# Nanobody substitutions against acyl-coenzyme A thioesterase 13

The target is acyl-coenzyme A thioesterase 13 from seed beetles (Bruchini), possibly a single domain of the protein. Its site combines a largely hydrophobic surface of helices and strands with neighboring loops and the C-terminal tail. The binder is a 113-residue nanobody, numbered sequentially rather than by an antibody scheme. All structures and binding effects described here come from computation, not experiment.

Target sequence: MTLTVNHLMNTLKNSHKFDRVMKDIVLKVLKEGKCVAEMKVGEEHTNPIGGLHGGCSATLVDNISSYALLSHGKGAVASVSVDMHMTYIKGAKVGDTLKIEGRTMKVEKMLAFLEDEITNIETGHLLFKGSRTFFLSKL

Starting nanobody: DVQLQASGGGSVQAGGSLRLSCVASQNIVETAIMGWYRQVPGSQRERVALIRHIVNIYAGSVEGRFTISRDNAKNSIYLQMNNLKPEDSAVYYCRADFGGSYWGQGTQVTVSS

Modelled complex:
């Protein structure tokens, strides 16, 4: 098995755009509608009171679920997010390592359904859940 | 509308290399799903490689031999094809998914024994 490898991580490190928030992400799995990544929380990821910014966790779900869908095969088409729902269960702080897992639950002709979880890798605690629906372009 | 222009095809002996290029008419390659597909006569087009943002995906038959890449400044993607086999002979098409699906003109790759 060959993971997708990562000249592309320099793209994030050099980005002046919003995707720079993911510069420390490490992709672990990308296949068959599943994407697993890890990221250590740094100070740049936090809100003013020192916890992981809810927008950062949403960005992780947004991107990881889209990579998961891309790897499904039937989902490797242009798509538009119809919705994204985040459930914030427990916070994270600087130094925590996040595990982000996105899974394609179903691909229909015009819609795809994805679910995501973010856990603290050291404690095993569930931190955030996400769900998404994509509208798919015709082939 | 997005227009795509593929080039770089040709004939090589088995074991050889070729590099395909695809130039988009709009500044989209950074954000679109970009990819290469190939088709032999009588068959459906098959996915060879895709790139989107920080990820790329390959068909199992080409993994380790082909590399997709992107140059945002030139609005282009590339397919570096190494250790070519006769089974890689096909017309290669680039594709962009950006608000819709767009195909380039094909470029012929012929690998002889």

Initially, the binder's CDR2 loop lies against target Leu8, Leu12, Leu30, Tyr67 and Leu70, while CDR3 meets target Val77 and Ala78. Each design is built from and compared with the current lead, the best design so far.

## CDR2 and the helical surface

Ile57→Val + Tyr58→Leu, both in CDR2, has a strongly negative predicted effect. Ile57 rests against target Leu30, Leu70 and Ser71, whereas Tyr58 makes no consistent contact. The variant cannot be placed reliably, and the loss cannot be assigned to either substitution.

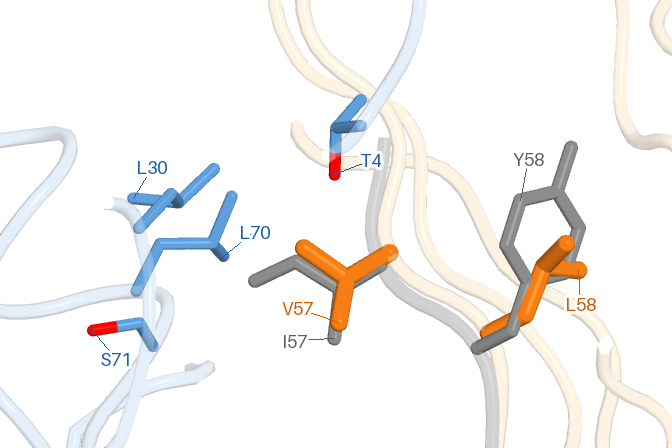
Ile57→Val + Tyr58→Leu overlaid on the lead's pose near target Leu30, Leu70 and Ser71, with old side chains gray, new ones orange and target residues blue. Each close-up shows one of several predicted models, with close polar atoms joined by dashes; the description keeps to bonds found in a majority of the models.

For Leu50→Tyr + Arg52→Thr, the predicted effect is also strongly negative. Leu50 packs against target Leu70, and Arg52 only grazes target Ser66, Tyr67 and Leu70. No dependable pose remains. A bulky tyrosine may fit poorly beside that leucine, although threonine could also contribute.

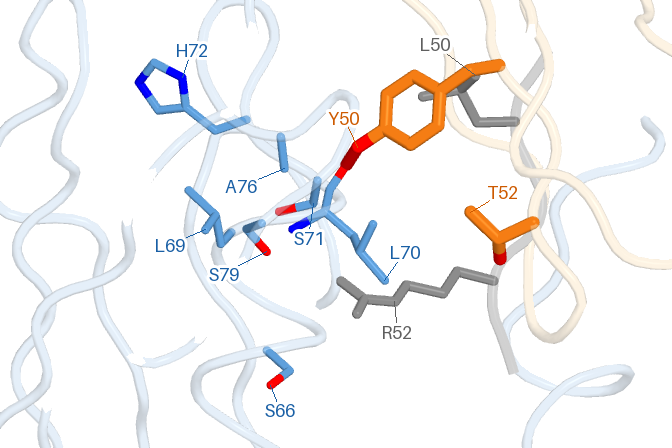
Leu50→Tyr + Arg52→Thr near target Ser66, Leu70 and Ser71.

Asn56→Gly + Phe98→Met gives a positive predicted effect and becomes the current lead. Binder position 56 stays in light contact with target Leu8 and Leu30, and position 98, in CDR3, still just brushes target Ala78. Binder Ile57 gains packing against target Met1. Glycine may let CDR2 settle differently, but these small shifts do not clearly explain the gain.

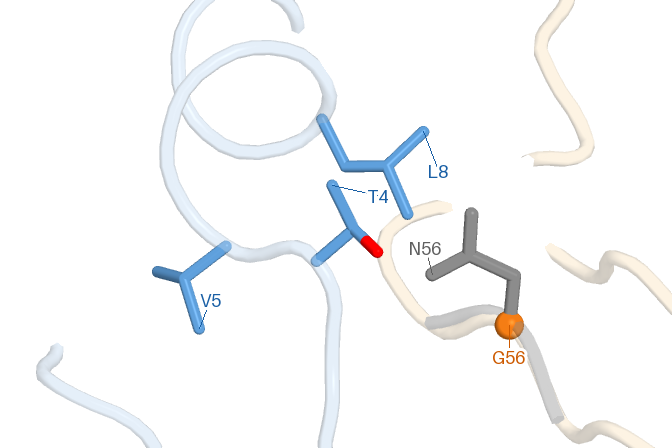
Asn56→Gly beside target Thr4, Val5 and Leu8.

With Ile54→Phe + Gly56→Gln, the predicted effect is strongly negative. In the lead, Ile54 sits among target Leu12, Leu27 and Tyr67, and Gly56 lies near target Leu8. Both replacements add bulk, which may disturb the loop's fit, and the variant has no reliable pose.

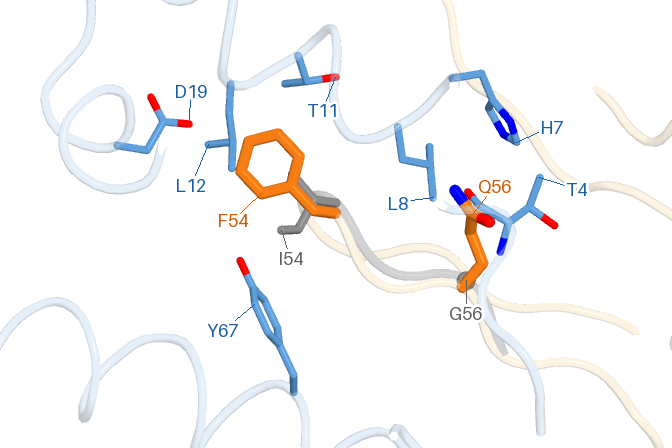
Ile54→Phe + Gly56→Gln overlaid on the lead's pose near target Leu8, Leu12 and Tyr67.

Ile54→Leu + Gly56→Ala likewise has a strongly negative predicted effect. The same contacts are at stake, and again the binding mode becomes uncertain. Leucine matches isoleucine in size but branches farther from the backbone, so shape may matter here, though the alanine is not tested separately.

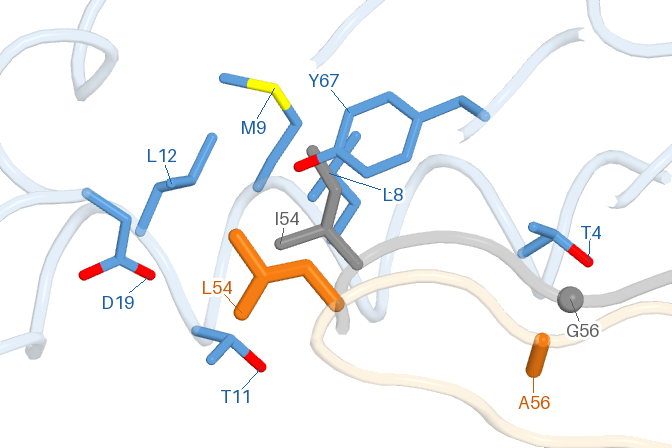
Ile54→Leu + Gly56→Ala near target Leu8, Thr11, Leu12 and Tyr67.

The predicted effect of Arg52→Tyr + Ile57→Val is positive, and both substitutions are carried forward. Tyr52 packs against target Tyr67, replacing arginine's glancing contacts with an aromatic pairing. Val57 keeps all of isoleucine's partners, which casts suspicion on Tyr58→Leu in the first design.

In the binder framework, Tyr37 now reaches target Leu139, and Arg47 hydrogen-bonds to the backbone of target Leu70 and His72. Binder Asp97 loses its hold on target Ala78. The gain may therefore reflect a wider adjustment of the interface.

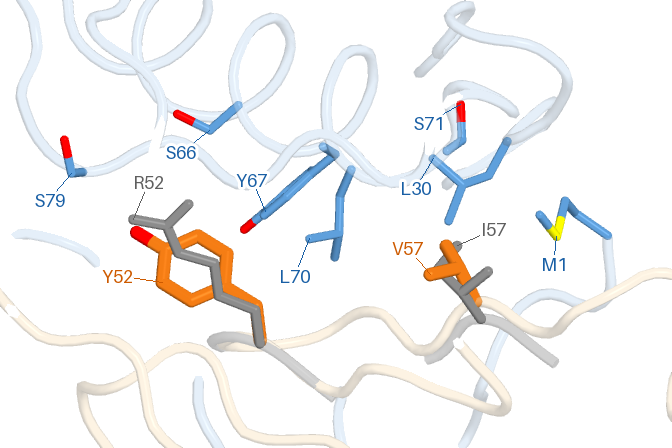
Arg52→Tyr + Ile57→Val near target Leu30, Tyr67, Leu70 and Ser71.

Gly56→Thr + Val57→Ile has a negative predicted effect. Thr56 makes only light contacts, as glycine did, and Ile57 keeps target Leu30, Leu70 and Ser71 but not Met1. Binder Tyr52 gains packing on target Leu70, while binder Leu50 loses it, and binder Arg70 loses a hydrogen bond to target Thr11. These losses plausibly outweigh the new contact.

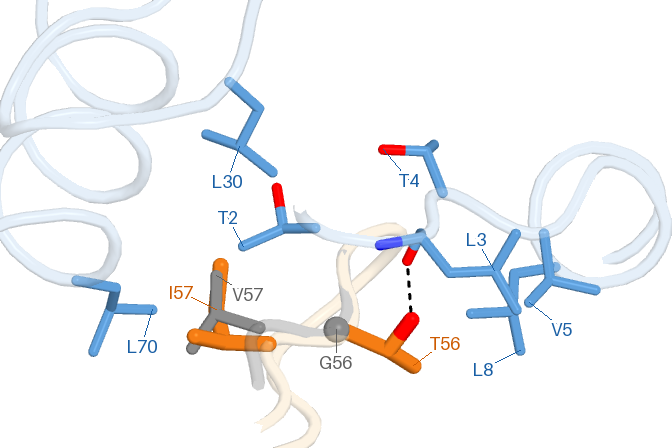
Gly56→Thr + Val57→Ile near target Thr4, Leu8, Leu30 and Leu70.

For Tyr52→Phe + Val55→Leu, the predicted effect is strongly negative. Both original residues pack against target Tyr67, and Val55 also meets target Leu30. Removing a hydroxyl and lengthening a side chain leaves no trustworthy pose, suggesting that hydrophobicity alone is not enough around this tyrosine.

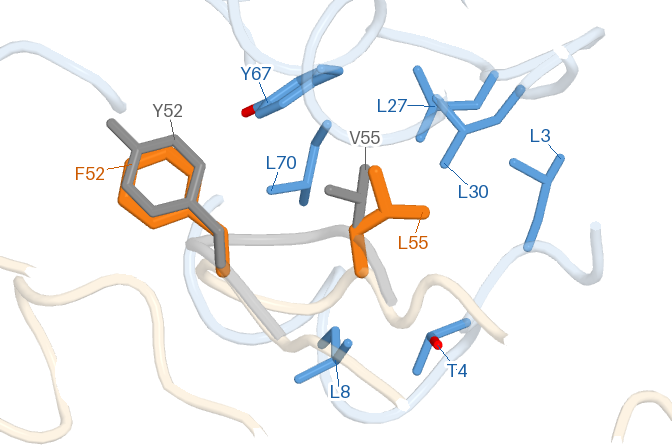
Tyr52→Phe + Val55→Leu overlaid on the lead's pose near target Leu30, Tyr67 and Leu70.

## CDR3, the target's tail and the CDR2 patch

Gly99→Ala + Ser101→Asn, in CDR3, produces a strongly negative predicted effect. Gly99 only skims target Ser79, and Ser101 lies lightly against target Ser137 and Lys138. Such sparse contacts do not explain why a reliable pose is lost; the loop's conformation may depend on these small residues.

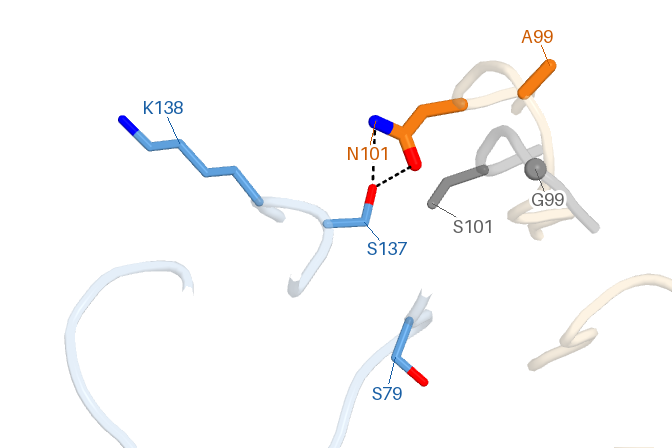
Gly99→Ala + Ser101→Asn near target Ser79, Ser137 and Lys138.

Leu50→Tyr + Tyr52→Trp carries a strongly negative predicted effect. It enlarges the residues that contact target Leu70 and Tyr67, respectively, and yields no well-defined complex. Tyr50 has now accompanied large losses with both a small and a large residue at binder position 52, which is consistent with limited room at position 50.

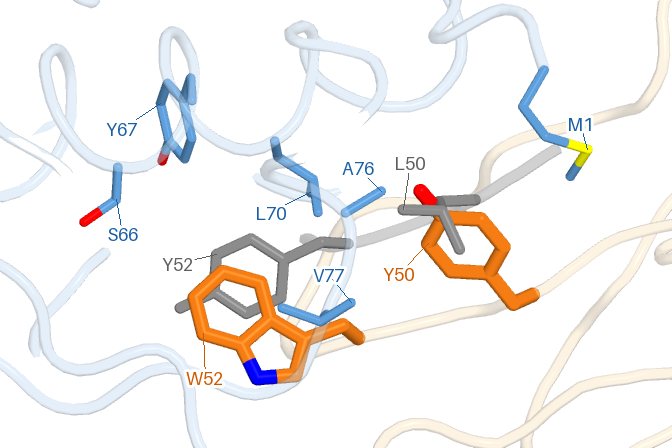
Leu50→Tyr + Tyr52→Trp near target Ser66, Tyr67 and Leu70.

With Ile51→Asn + Arg95→Ile, the predicted effect is strongly negative. Ile51 packs against target Leu8, while Arg95 hydrogen-bonds to the backbone of target Lys138 and lies against target Leu139. Asparagine is a poor partner for leucine, and an isoleucine side chain cannot form that bond. Either mismatch could account for the uncertain pose.

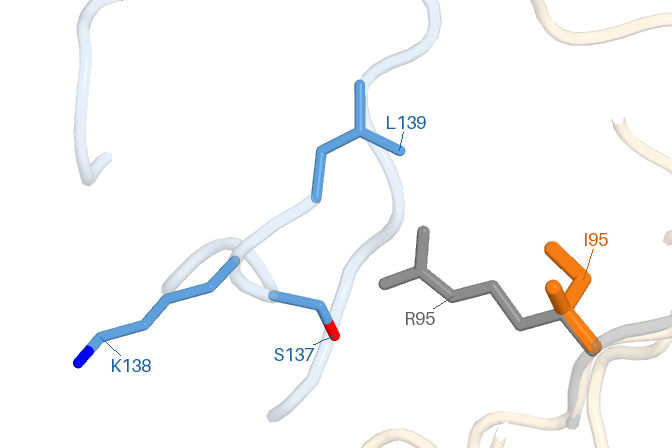
Arg95→Ile overlaid on the lead's pose beside target Ser137, Lys138 and Leu139.

Gly56→Asp + Asp97→Glu has a positive predicted effect and becomes the current lead. Where glycine made only passing contacts, Asp56 hydrogen-bonds to target His7 and packs against target Leu8. The longer Glu97 keeps its predecessor's packing on target Val77 and hydrogen bond to target Ser137, and also reaches target Ser79.

Binder Ile54 gains target Thr11 but loses Leu8, and binder His53 loses target Leu12. Both acidic residues appear well matched to their surroundings, but their contributions cannot be separated.

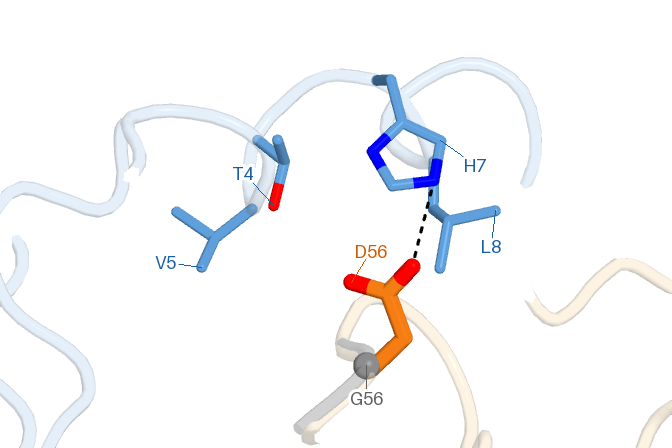
Gly56→Asp beside target Thr4, His7 and Leu8.

The predicted effect of Tyr58→Leu + Arg95→Thr is strongly negative, with no dependable pose. Threonine is probably too short to reproduce arginine's bond to the target Lys138 backbone. Tyr58 still has no consistent target contact, so any contribution it makes is presumably to the nanobody's own structure.

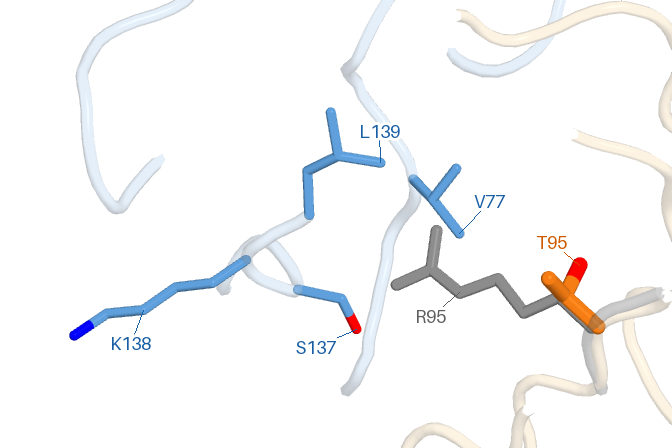
Arg95→Thr overlaid on the lead's pose near target Ser137, Lys138 and Leu139.

## CDR2 around target Tyr67

Tyr52→Arg + Ile54→Phe gives a strongly negative predicted effect. Arg52 trades packing on target Tyr67 for a hydrogen bond to target Ser66. Ile54 nestles among target Met9, Thr11, Leu12, Ile25, Leu27 and Tyr67, whereas Phe54 only brushes target Met22 and Tyr67. Binder Ile51 also loses target Leu8, and binder His53 loses target Asp19. Since earlier leads accommodate Arg52, a poorly fitting phenylalanine is the likelier main cause.

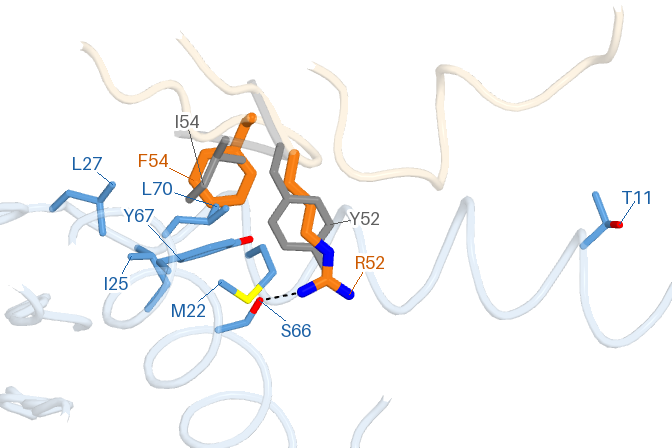
Tyr52→Arg + Ile54→Phe near target Met22, Leu27, Ser66 and Tyr67.

For His53→Gln + Val55→Ile, the predicted effect is strongly negative. His53 both hydrogen-bonds to and packs against target Asp19 and Tyr67, next to Val55 on target Leu30 and Tyr67. The variant cannot be positioned with confidence. Glutamine can form hydrogen bonds but lacks histidine's flat ring, and isoleucine may crowd the space that valine fills.

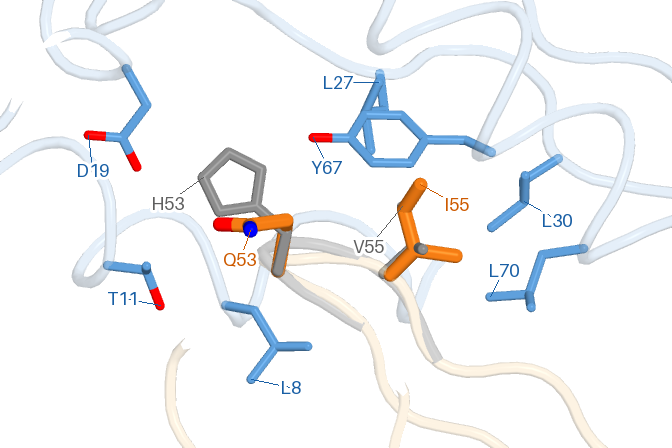
His53→Gln + Val55→Ile overlaid on the lead's pose near target Asp19, Leu30 and Tyr67.

Leu50→Phe + Val55→Phe has a strongly negative predicted effect as well. Rigid rings replace the aliphatic contacts with target Leu70, Leu30 and Tyr67, and no reliable pose emerges. Crowding would fit all the replacements tried at these two binder positions, although none is tested alone.

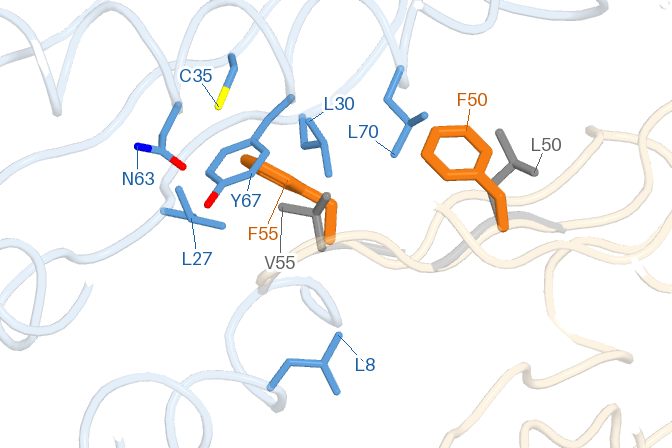
Leu50→Phe + Val55→Phe near target Leu30, Tyr67 and Leu70.

## The complete interface

The best design overall combines Arg52→Tyr + Asn56→Asp + Ile57→Val + Asp97→Glu + Phe98→Met. Its predicted effect relative to the starting nanobody is strongly positive, and its interface is modelled with confidence.

Best design: DVQLQASGGGSVQAGGSLRLSCVASQNIVETAIMGWYRQVPGSQRERVALIYHIVDVYAGSVEGRFTISRDNAKNSIYLQMNNLKPEDSAVYYCRAEMGGSYWGQGTQVTVSS

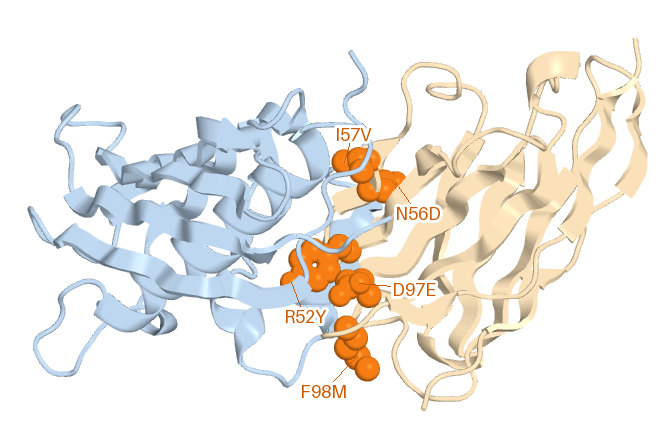
The whole complex, with the target pale blue, the binder pale orange and side chains that differ from the start shown as orange spheres.

The predictions favor a closely fitted CDR2 on the target's hydrophobic surface, with aliphatic side chains of particular shapes. Binder Leu50 covers target Leu70, Ile51 meets target Leu8, Ile54 fills the patch around target Leu12, Ile25 and Leu27, and Val55 and Val57 flank target Leu30. Binder Tyr52 and His53 present rings to target Tyr67, with His53 also bonding to target Asp19.

Around this core, the predictions favor polar groups that reach specific partners: binder Asp56 for target His7, Glu97 for target Ser137, and Arg95 for the target Lys138 backbone. The binder framework takes part too, with Arg47 bonding to the backbone of target Leu70 and Gly73, Arg70 bonding to target Thr11, and Tyr37 and Trp103 resting against target Leu139.

Because substitutions are tested in pairs, the cautions are provisional. The predictions disfavor aromatic residues at binder positions 50 and 54, anything larger than valine at 55, and replacement of Ile51, His53 or Arg95. They also argue for leaving binder Tyr58, Gly99 and Ser101 intact, even though these make little or no contact with the target.